The target is bS6, a protein of the small ribosomal subunit, here from a bacterium of the PVC group.

Target sequence: MRRYEAMVIFPGEMDTEQLNAAVEAVRKEVEAAGGTVDNVTRMGKRTFARILQSPRKLAEGYYVLYELRLDPAKVDALRGRLALRDEVYRVQIVRIEEREQAAGSVRSKDEPGEAVGAEADKR

The site runs along the target's helical residues from A73 to L84, continues through the R85 to V88 loop and into Y89, and is flanked by M14, P55 and R56. The binder is a 116-residue nanobody, numbered sequentially rather than by an antibody scheme.

Starting design: QVQLQESGGGLVQAGGSLRLSCAASGNISSINGAGWYRQAPGKEREFVAGIRGGDLYYADSVKGRFTISRDNAKNTVYLQMNSLKPEDTAVYYCAASYLFLYKEYWGQGTQVTVSS

The predicted pose of the binder on its target:
């Protein structure tokens, strides 16, 4: 078991009931993959930084951070499962490098594009 | 009448190949995302492979051996399974979703049995 952060973006047009159901559905997918969700942080609705690189199909999304533990051999399966869900606009899963010496957070340089690998390359 | 019809399952020797098909019938909406899952006796259903748009996803256990593809004209998704192992023995399910619904549709499953 290793520790991961999953940033999941849901469509900003969801109402509260839809969002709550979607957030719970992702938790259930982590559990179905044999993982454990230690914490869920709703980071609110945000305008995409699409001015630079994001698609213009959706102007806003709800960002939800999941802190989880999962067998590394299951991460690609979880990513695929989440990416196939219609309500998941984007997902990015990165490994927590231990005690977060982490200065600029794991996503500060990454594009959430195609939920590229757990290994976000720093700039 | 949204139905997913799986075909191509069967018995095969280890090292062999099999191609599964999943066709959607009666639905005019294009499949948005589709994937294959499997369930061995006594185990939970697990993700095998998926396709959404131009992106392909594979479980670690099947990478390099299985290939997912889609024929949009036939509204059909395929799973080419090469170098099959006894541990690939399972019922394989196709699942698909449609763009504006938060709902998955599932096939009935097709048995794949890989003998030593």
């Amino acid at each position: 078991m290793r520790r991961y952060e999953a940033m999941v973006i849901f469509p900003g047009e969801m109402d509260t009931e839809q969002l709550n159901a979607a957030v719970e559905a992702v938790r259930k997918e982590v559990e179905a993959a044999g993982g454990t969700v230690d914490n869920v942080t709703r980071m609110g609705k945000r305008t995409f930084a699409r001015i630079l690189q994001s698609p213009r199909k959706l102007a806003e999304g709800y960002y939800v951070l999941y802190e989880l533990r999962l067998d590394p051999a299951k991460v690609d399966a979880l990513r695929g499962r989440l990416a196939l869900r219609d309500e998941v606009y984007r997902v990015q899963i990165v490994r927590i490098e231990e005690r977060e010496q982490a200065a600029g957070s794991v996503r500060s340089k990454d594009e959430p594009g195609e939920a590229v690998g757990a290994e976000a390359d720093k700039r | 009448q949204v139905q997913l019809q799986e075909s191509g399952g069967g018995l095969v020797q280890a090292g062999g190949s099999l191609r599964l098909s999943c066709a959607a019938s009666g639905n005019i909406s294009s499949i948005n995302g589709a994937g294959w899952y499997r369930q061995a006796p006594g185990k939970e259903r697990e993700f095998v492979a998926g396709i959404r748009g131009g992106d392909l996803y594979y479980a670690d256990s099947v990478k390099g051996r299985f290939t997912i593809s889609r024929d949009n004209a036939k509204n059909t998704v395929y799973l080419q399974m090469n170098s099959l192992k006894p541990e690939d023995t399972a019922v394989y399910y196709c699942a698909a979703s449609y763009l504006f619904l938060y709902k998955e549709y599932w096939g009935q499953g097709t048995q794949v049995t890989v003998s030593s």

At the outset, the binder's F47 and Y57 lie against the target helix, its K63 forms a salt bridge with target D76, and its CDRs reach the loop. Every structure and binding outcome here is computed, not measured.

## Round 1: position 33

The predicted effect of G to F at position 33 on binding is strongly unfavorable. This CDR1 glycine only grazes the target's L84, and with phenylalanine there is no reliable model of the complex. There is probably no room for a ring, so the starting design remains the parent.

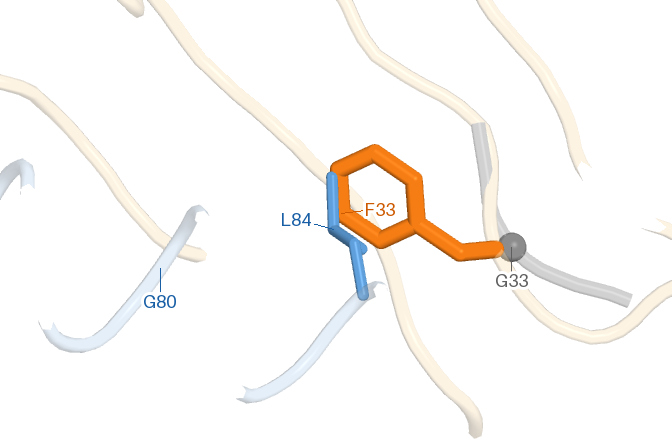
G to F at position 33, overlaid on the parent's pose near target G80 and L84, with the old side chain gray, the new one orange and target residues blue. Only one of the repeated predictions is pictured each time, with dashes for its possible hydrogen bonds; the description keeps to bonds found in a majority of the models.

## Round 2: positions 101 and 104

Summary for L to H at position 101 plus E to Y at position 104, both in CDR3: a predicted improvement. Position 101 keeps its backbone hydrogen bond to target D86. Where E104 only brushed target R85, Y104 packs against L84 and R85 and hydrogen bonds to the R81 backbone. The binder's R52 also swaps a backbone partner, target R85 for Y89.

The new packing is the likeliest reason, though neither mutation is tested alone. Both carry forward.

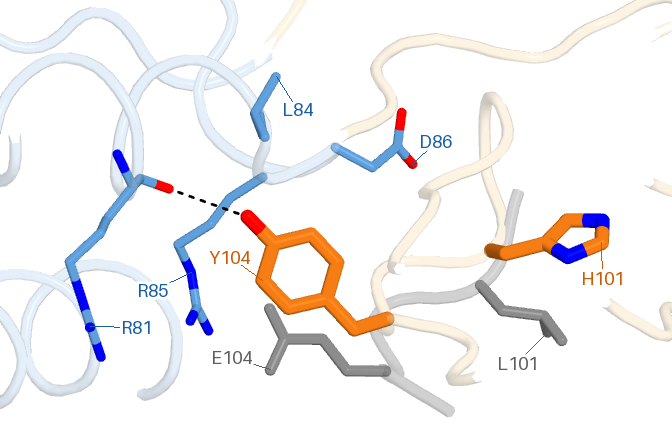
L to H at position 101 and E to Y at position 104, with target R81, L84, R85 and D86.

## Round 3: positions 52 and 102

Introducing R to L at position 52 and Y to I at position 102 sharply decreases predicted affinity, leaving no trustworthy pose. In the parent, R52 in CDR2 hydrogen bonds to the target backbone at A83, V88 and Y89, which a leucine side chain cannot do. Y102 in CDR3 covers target M14, D86 and E87 and hydrogen bonds to E13. Either loss could be responsible, and the parent stays.

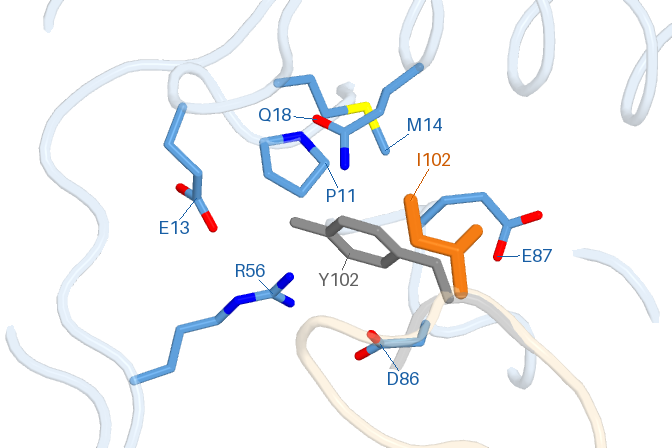
Y to I at position 102, overlaid on the parent's pose near target E13, M14, D86 and E87.

## Round 4: position 35

For G to L at position 35, the computed effect on binding is very unfavorable. Like G33, this glycine just skims target L84, and again the larger residue yields no convincing complex. My inference is that these glycines leave the space L84 needs. The mutation is dropped.

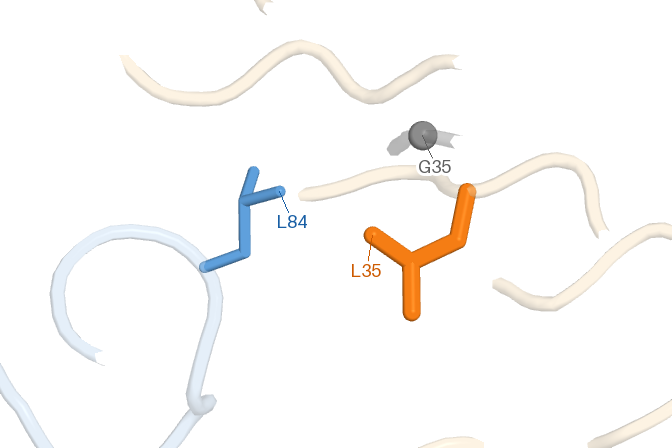
G to L at position 35, with target L84.

## Round 5: position 100

The verdict on F to G at position 100 is a predicted improvement. Glycine keeps the backbone hydrogen bond to target D86 but gives up the ring's packing on R56, and the binder's L99 loses its packing on target P55. These contacts don't explain the gain, though they suggest the ring is dispensable. G100 joins the parent.

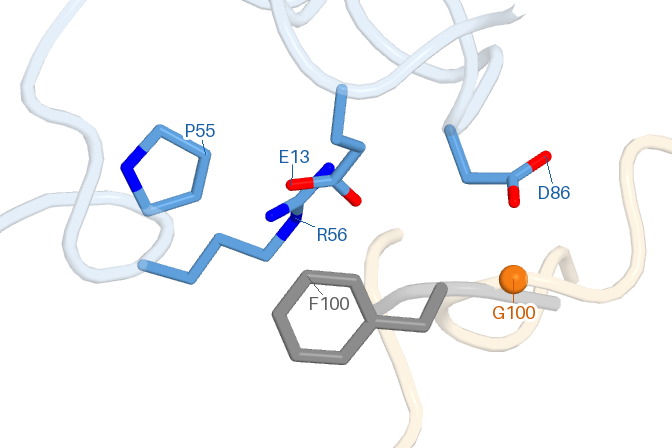
F to G at position 100, with target E13, P55, R56 and D86.

## Round 6: position 52

Putting R to E at position 52 into the binder greatly lowers its predicted affinity, and no dependable pose emerges. Arginine donates hydrogen bonds to the target backbone at A83, V88 and Y89 and packs against P55 and A83. Glutamate is shorter and would offer those carbonyl oxygens a negative charge instead of a donor. This single mutation shows that position 52 matters in its own right, and R52 stays.

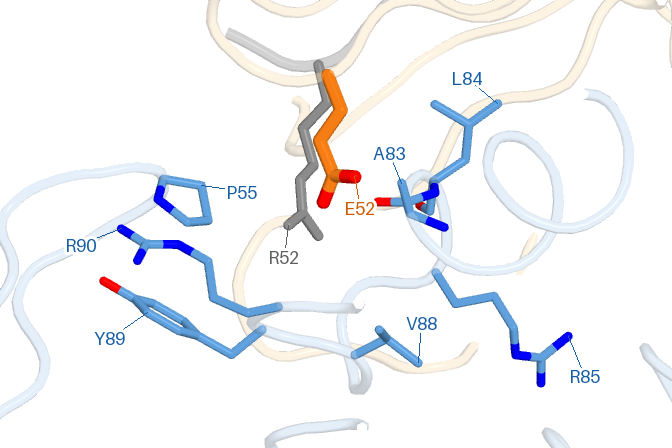
R to E at position 52, overlaid on the parent's pose near target P55, A83, V88 and Y89.

## Round 7: positions 98 and 102

Y to R at position 98 with Y to S at position 102 has a strongly unfavorable predicted effect, with no credible complex. The parent's Y98 hardly meets target D86, whereas its Y102 spreads across M14, Q18, D86 and E87. Serine cannot cover that surface, making it the main suspect, although this pair alone cannot settle it. Neither mutation is kept.

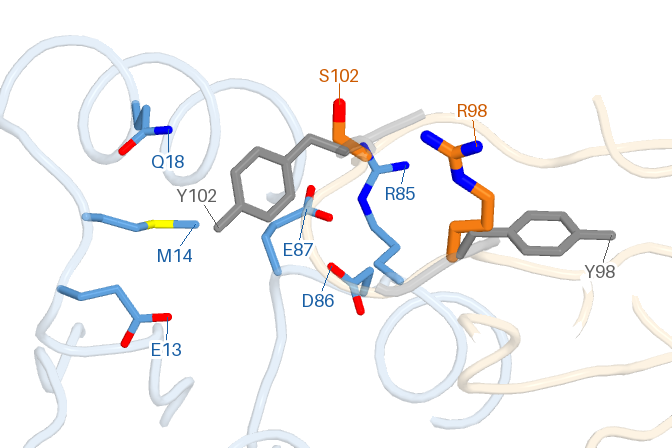
Y to R at position 98 and Y to S at position 102, with target M14, Q18, D86 and E87.

## Round 8: positions 101 and 104

Summary for H to A at position 101 plus Y to I at position 104: an improvement in modelled binding. A101 makes the same backbone hydrogen bond to target D86 that leucine and histidine did. I104 loses the hydrogen bond to target R81 but still packs on L84 and R85, and the binder's framework Y37 now packs on L84 too.

Nonpolar contact around L84 may therefore count for more than that hydrogen bond, though the credit can't be divided. This pair enters the parent.

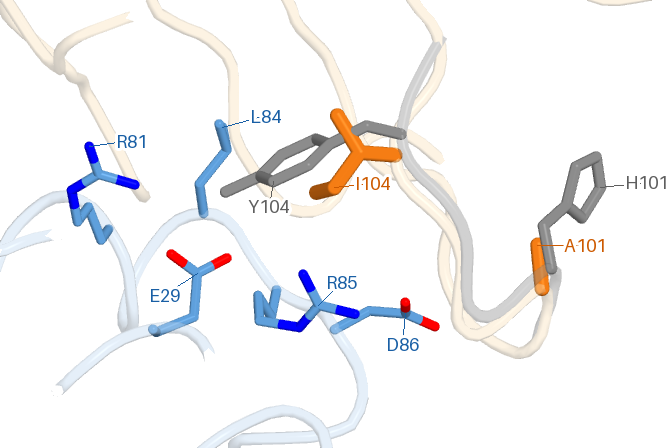
H to A at position 101 and Y to I at position 104, with target R81, L84, R85 and D86.

## Round 9: positions 58 and 98

Introducing Y to R at both positions 58 and 98 leaves predicted affinity about the same. Before and after, position 58 in CDR2 only grazes target D76 and A77, and position 98 only grazes D86. Neither arginine forms a salt bridge with the nearby aspartate, and the binder's Y37 loses its packing on target L84. The parent is retained.

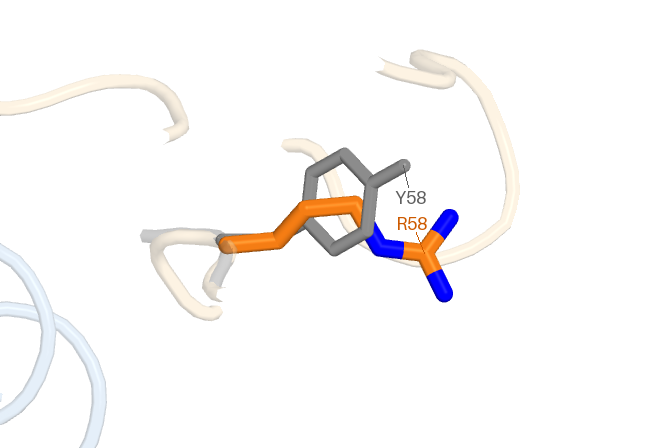
Y to R at position 58, with no target residue close enough to be drawn.

## Round 10: position 98

On its own, Y to R at position 98 has essentially no predicted effect on binding. It stays marginal to target D86, while the binder's L99 picks up packing on target P55. The parent doesn't change, but we learn that R98 is tolerated, at least in this background. That points further to the loss of Y102 as the trouble in round 7.

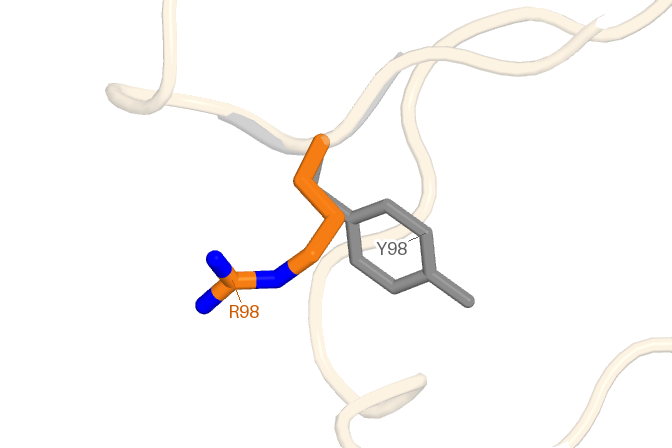
Y to R at position 98, with no target residue near enough to appear.

## Round 11: positions 96 and 99

The call on A to Y at position 96 plus L to E at position 99 is a neutral change in predicted binding. Position 96 makes no steady target contact with either residue. L99 only brushes target R56 and D86, while E99 packs on R56 without a salt bridge. The binder's Y37 loses its packing on target L84, perhaps offsetting that. The pair is not adopted.

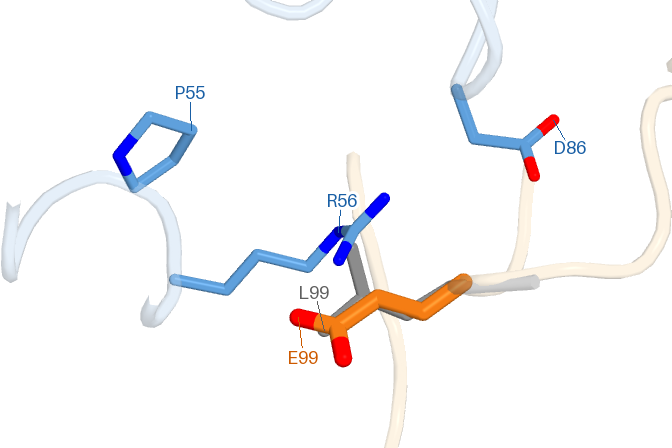
L to E at position 99, with target P55, R56 and D86.

## Round 12: positions 97 and 98

Making S to I at position 97 and Y to A at position 98 cuts predicted affinity steeply. S97 hydrogen bonds to the target's L84 backbone, and isoleucine trades that for packing on L84, R85 and D86. Position 98 stays peripheral. The binder's L99 gains target P55, but its N32, Y37 and R45 lose contacts with target D86, L84 and R81, respectively.

I suspect a branched side chain crowds a spot suited to a small hydroxyl, though A98 may contribute. The parent stands.

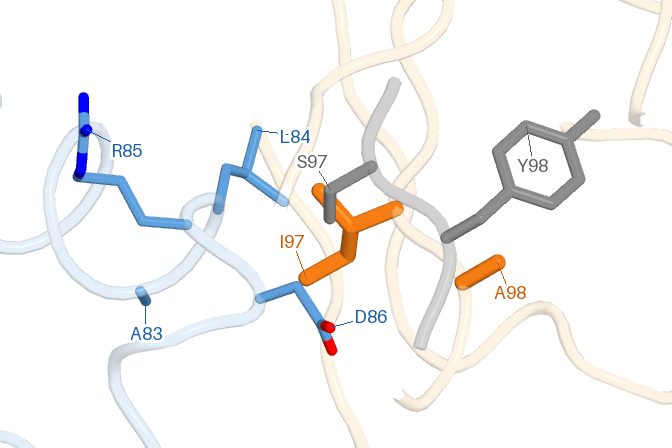
S to I at position 97 and Y to A at position 98, with target A83, L84, R85 and D86.

## Round 13: positions 98 and 99

The predicted effect of Y to E at position 98 with L to N at position 99 is roughly nil. Both positions remain on the fringe, 98 by target D86 and 99 by P55, R56 and D86. The binder's A95 gains target L84 and its Y102 gains P11 and R56, while its N32 and R45 lose D86 and R81. Position 98 evidently accepts either charge, and the parent carries on.

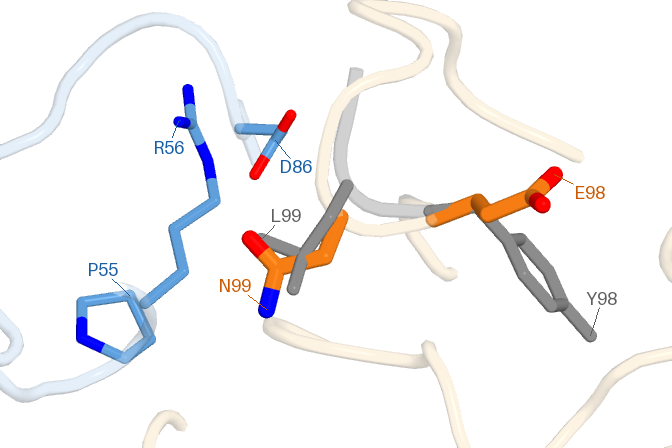
Y to E at position 98 and L to N at position 99, with target P55, R56 and D86.

## Round 14: positions 99 and 104

Summary for L to I at position 99 plus I to E at position 104: a predicted setback. I99 packs on target P55 and R56. E104 forms a salt bridge with target R81 but abandons the packing on L84 and R85. The binder's N32 and Y37 gain hydrogen bonds, yet Y37 loses its packing on target L84 and R45 its backbone bond to R81.

Since position 99 has been forgiving, the likelier cause is that an exposed salt bridge poorly replaces nonpolar packing. Both mutations are discarded.

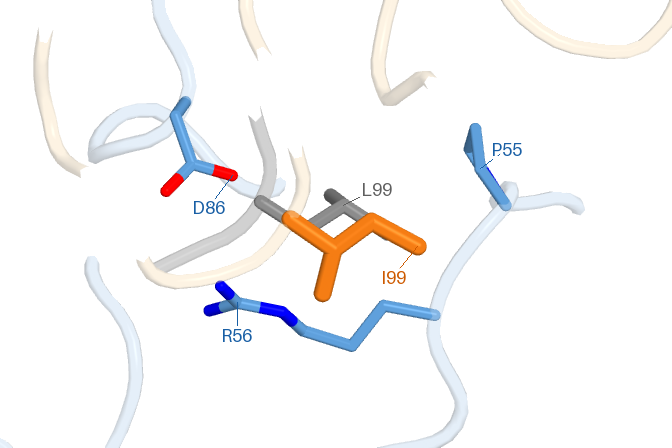
L to I at position 99, with target P55, R56 and D86.

## Round 15: position 100

Introducing G to Y at position 100 leaves modelled affinity about where it was. The backbone bond to target D86 persists and the ring packs on R56, while the binder's Y102 loses target Q18. An aromatic is thus tolerated, so the gain in round 5 is hard to explain as simple relief of crowding. G100 remains.

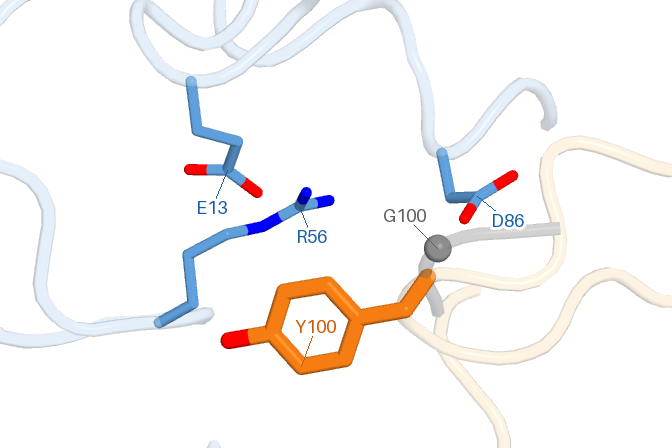
G to Y at position 100, with target E13, R56 and D86.

## Round 16: position 52

R to K at position 52 is predicted to be unfavorable for binding. Lysine still packs on target A83 and hydrogen bonds to the A83 and V88 backbone, but no longer reaches Y89, and the binder's Y37 loses target L84. It fares better than glutamate did, yet charge alone seems insufficient, probably because arginine's broad guanidinium group spans more carbonyls. The parent keeps R52.

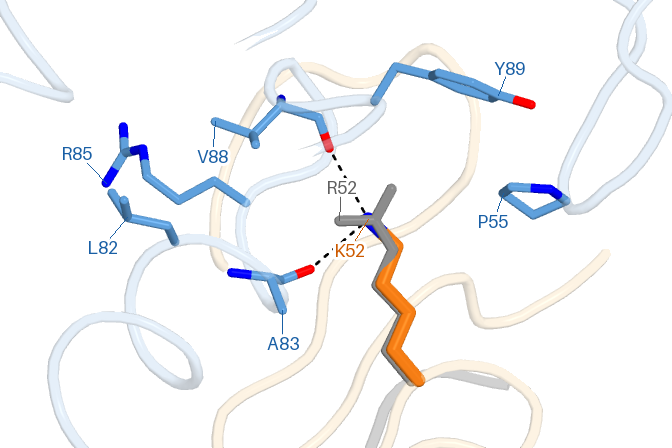
R to K at position 52, with target A83, V88 and Y89.

## What this target wants

The best design is the one from round 8, with a confidently modelled interface and far better predicted binding than the start. Its net mutations are F to G at position 100, L to A at position 101 and E to I at position 104.

Final design: QVQLQESGGGLVQAGGSLRLSCAASGNISSINGAGWYRQAPGKEREFVAGIRGGDLYYADSVKGRFTISRDNAKNTVYLQMNSLKPEDTAVYYCAASYLGAYKIYWGQGTQVTVSS

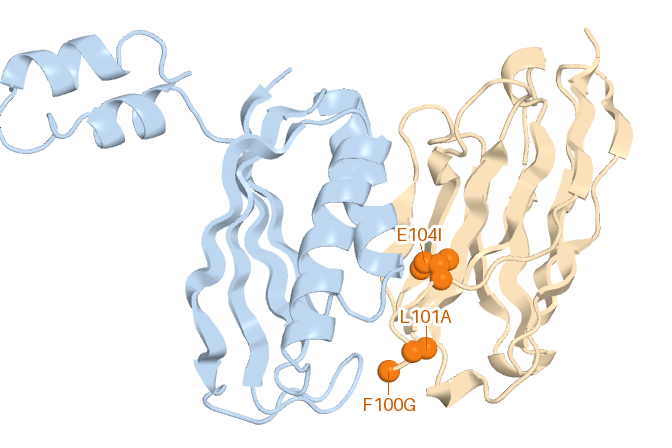
The final complex, with the target pale blue, the binder pale orange and the side chains that differ from the start as orange spheres.

The predictions favor a binder that surrounds target L84 and hydrogen bonds to the loop after it. That means arginine at position 52 for the target backbone, and probably serine at 97 for the L84 carbonyl, a nonpolar side chain at 104 for L84 and R85, and tyrosine at 102 across M14, Q18, D86 and E87. Positions 100 and 101 bind target D86 through their backbones, so small residues suffice. The binder's Y37, F47, Y57 and K63 meet the target helix but are never varied.

Binder positions 58, 96, 98 and 99 look permissive, and adding charge near the interface edge brings no predicted gain. The models argue against bulk in place of G33 or G35, any of the tested replacements for R52 and, less certainly, a smaller residue at 102, isoleucine at 97 or glutamate at 104.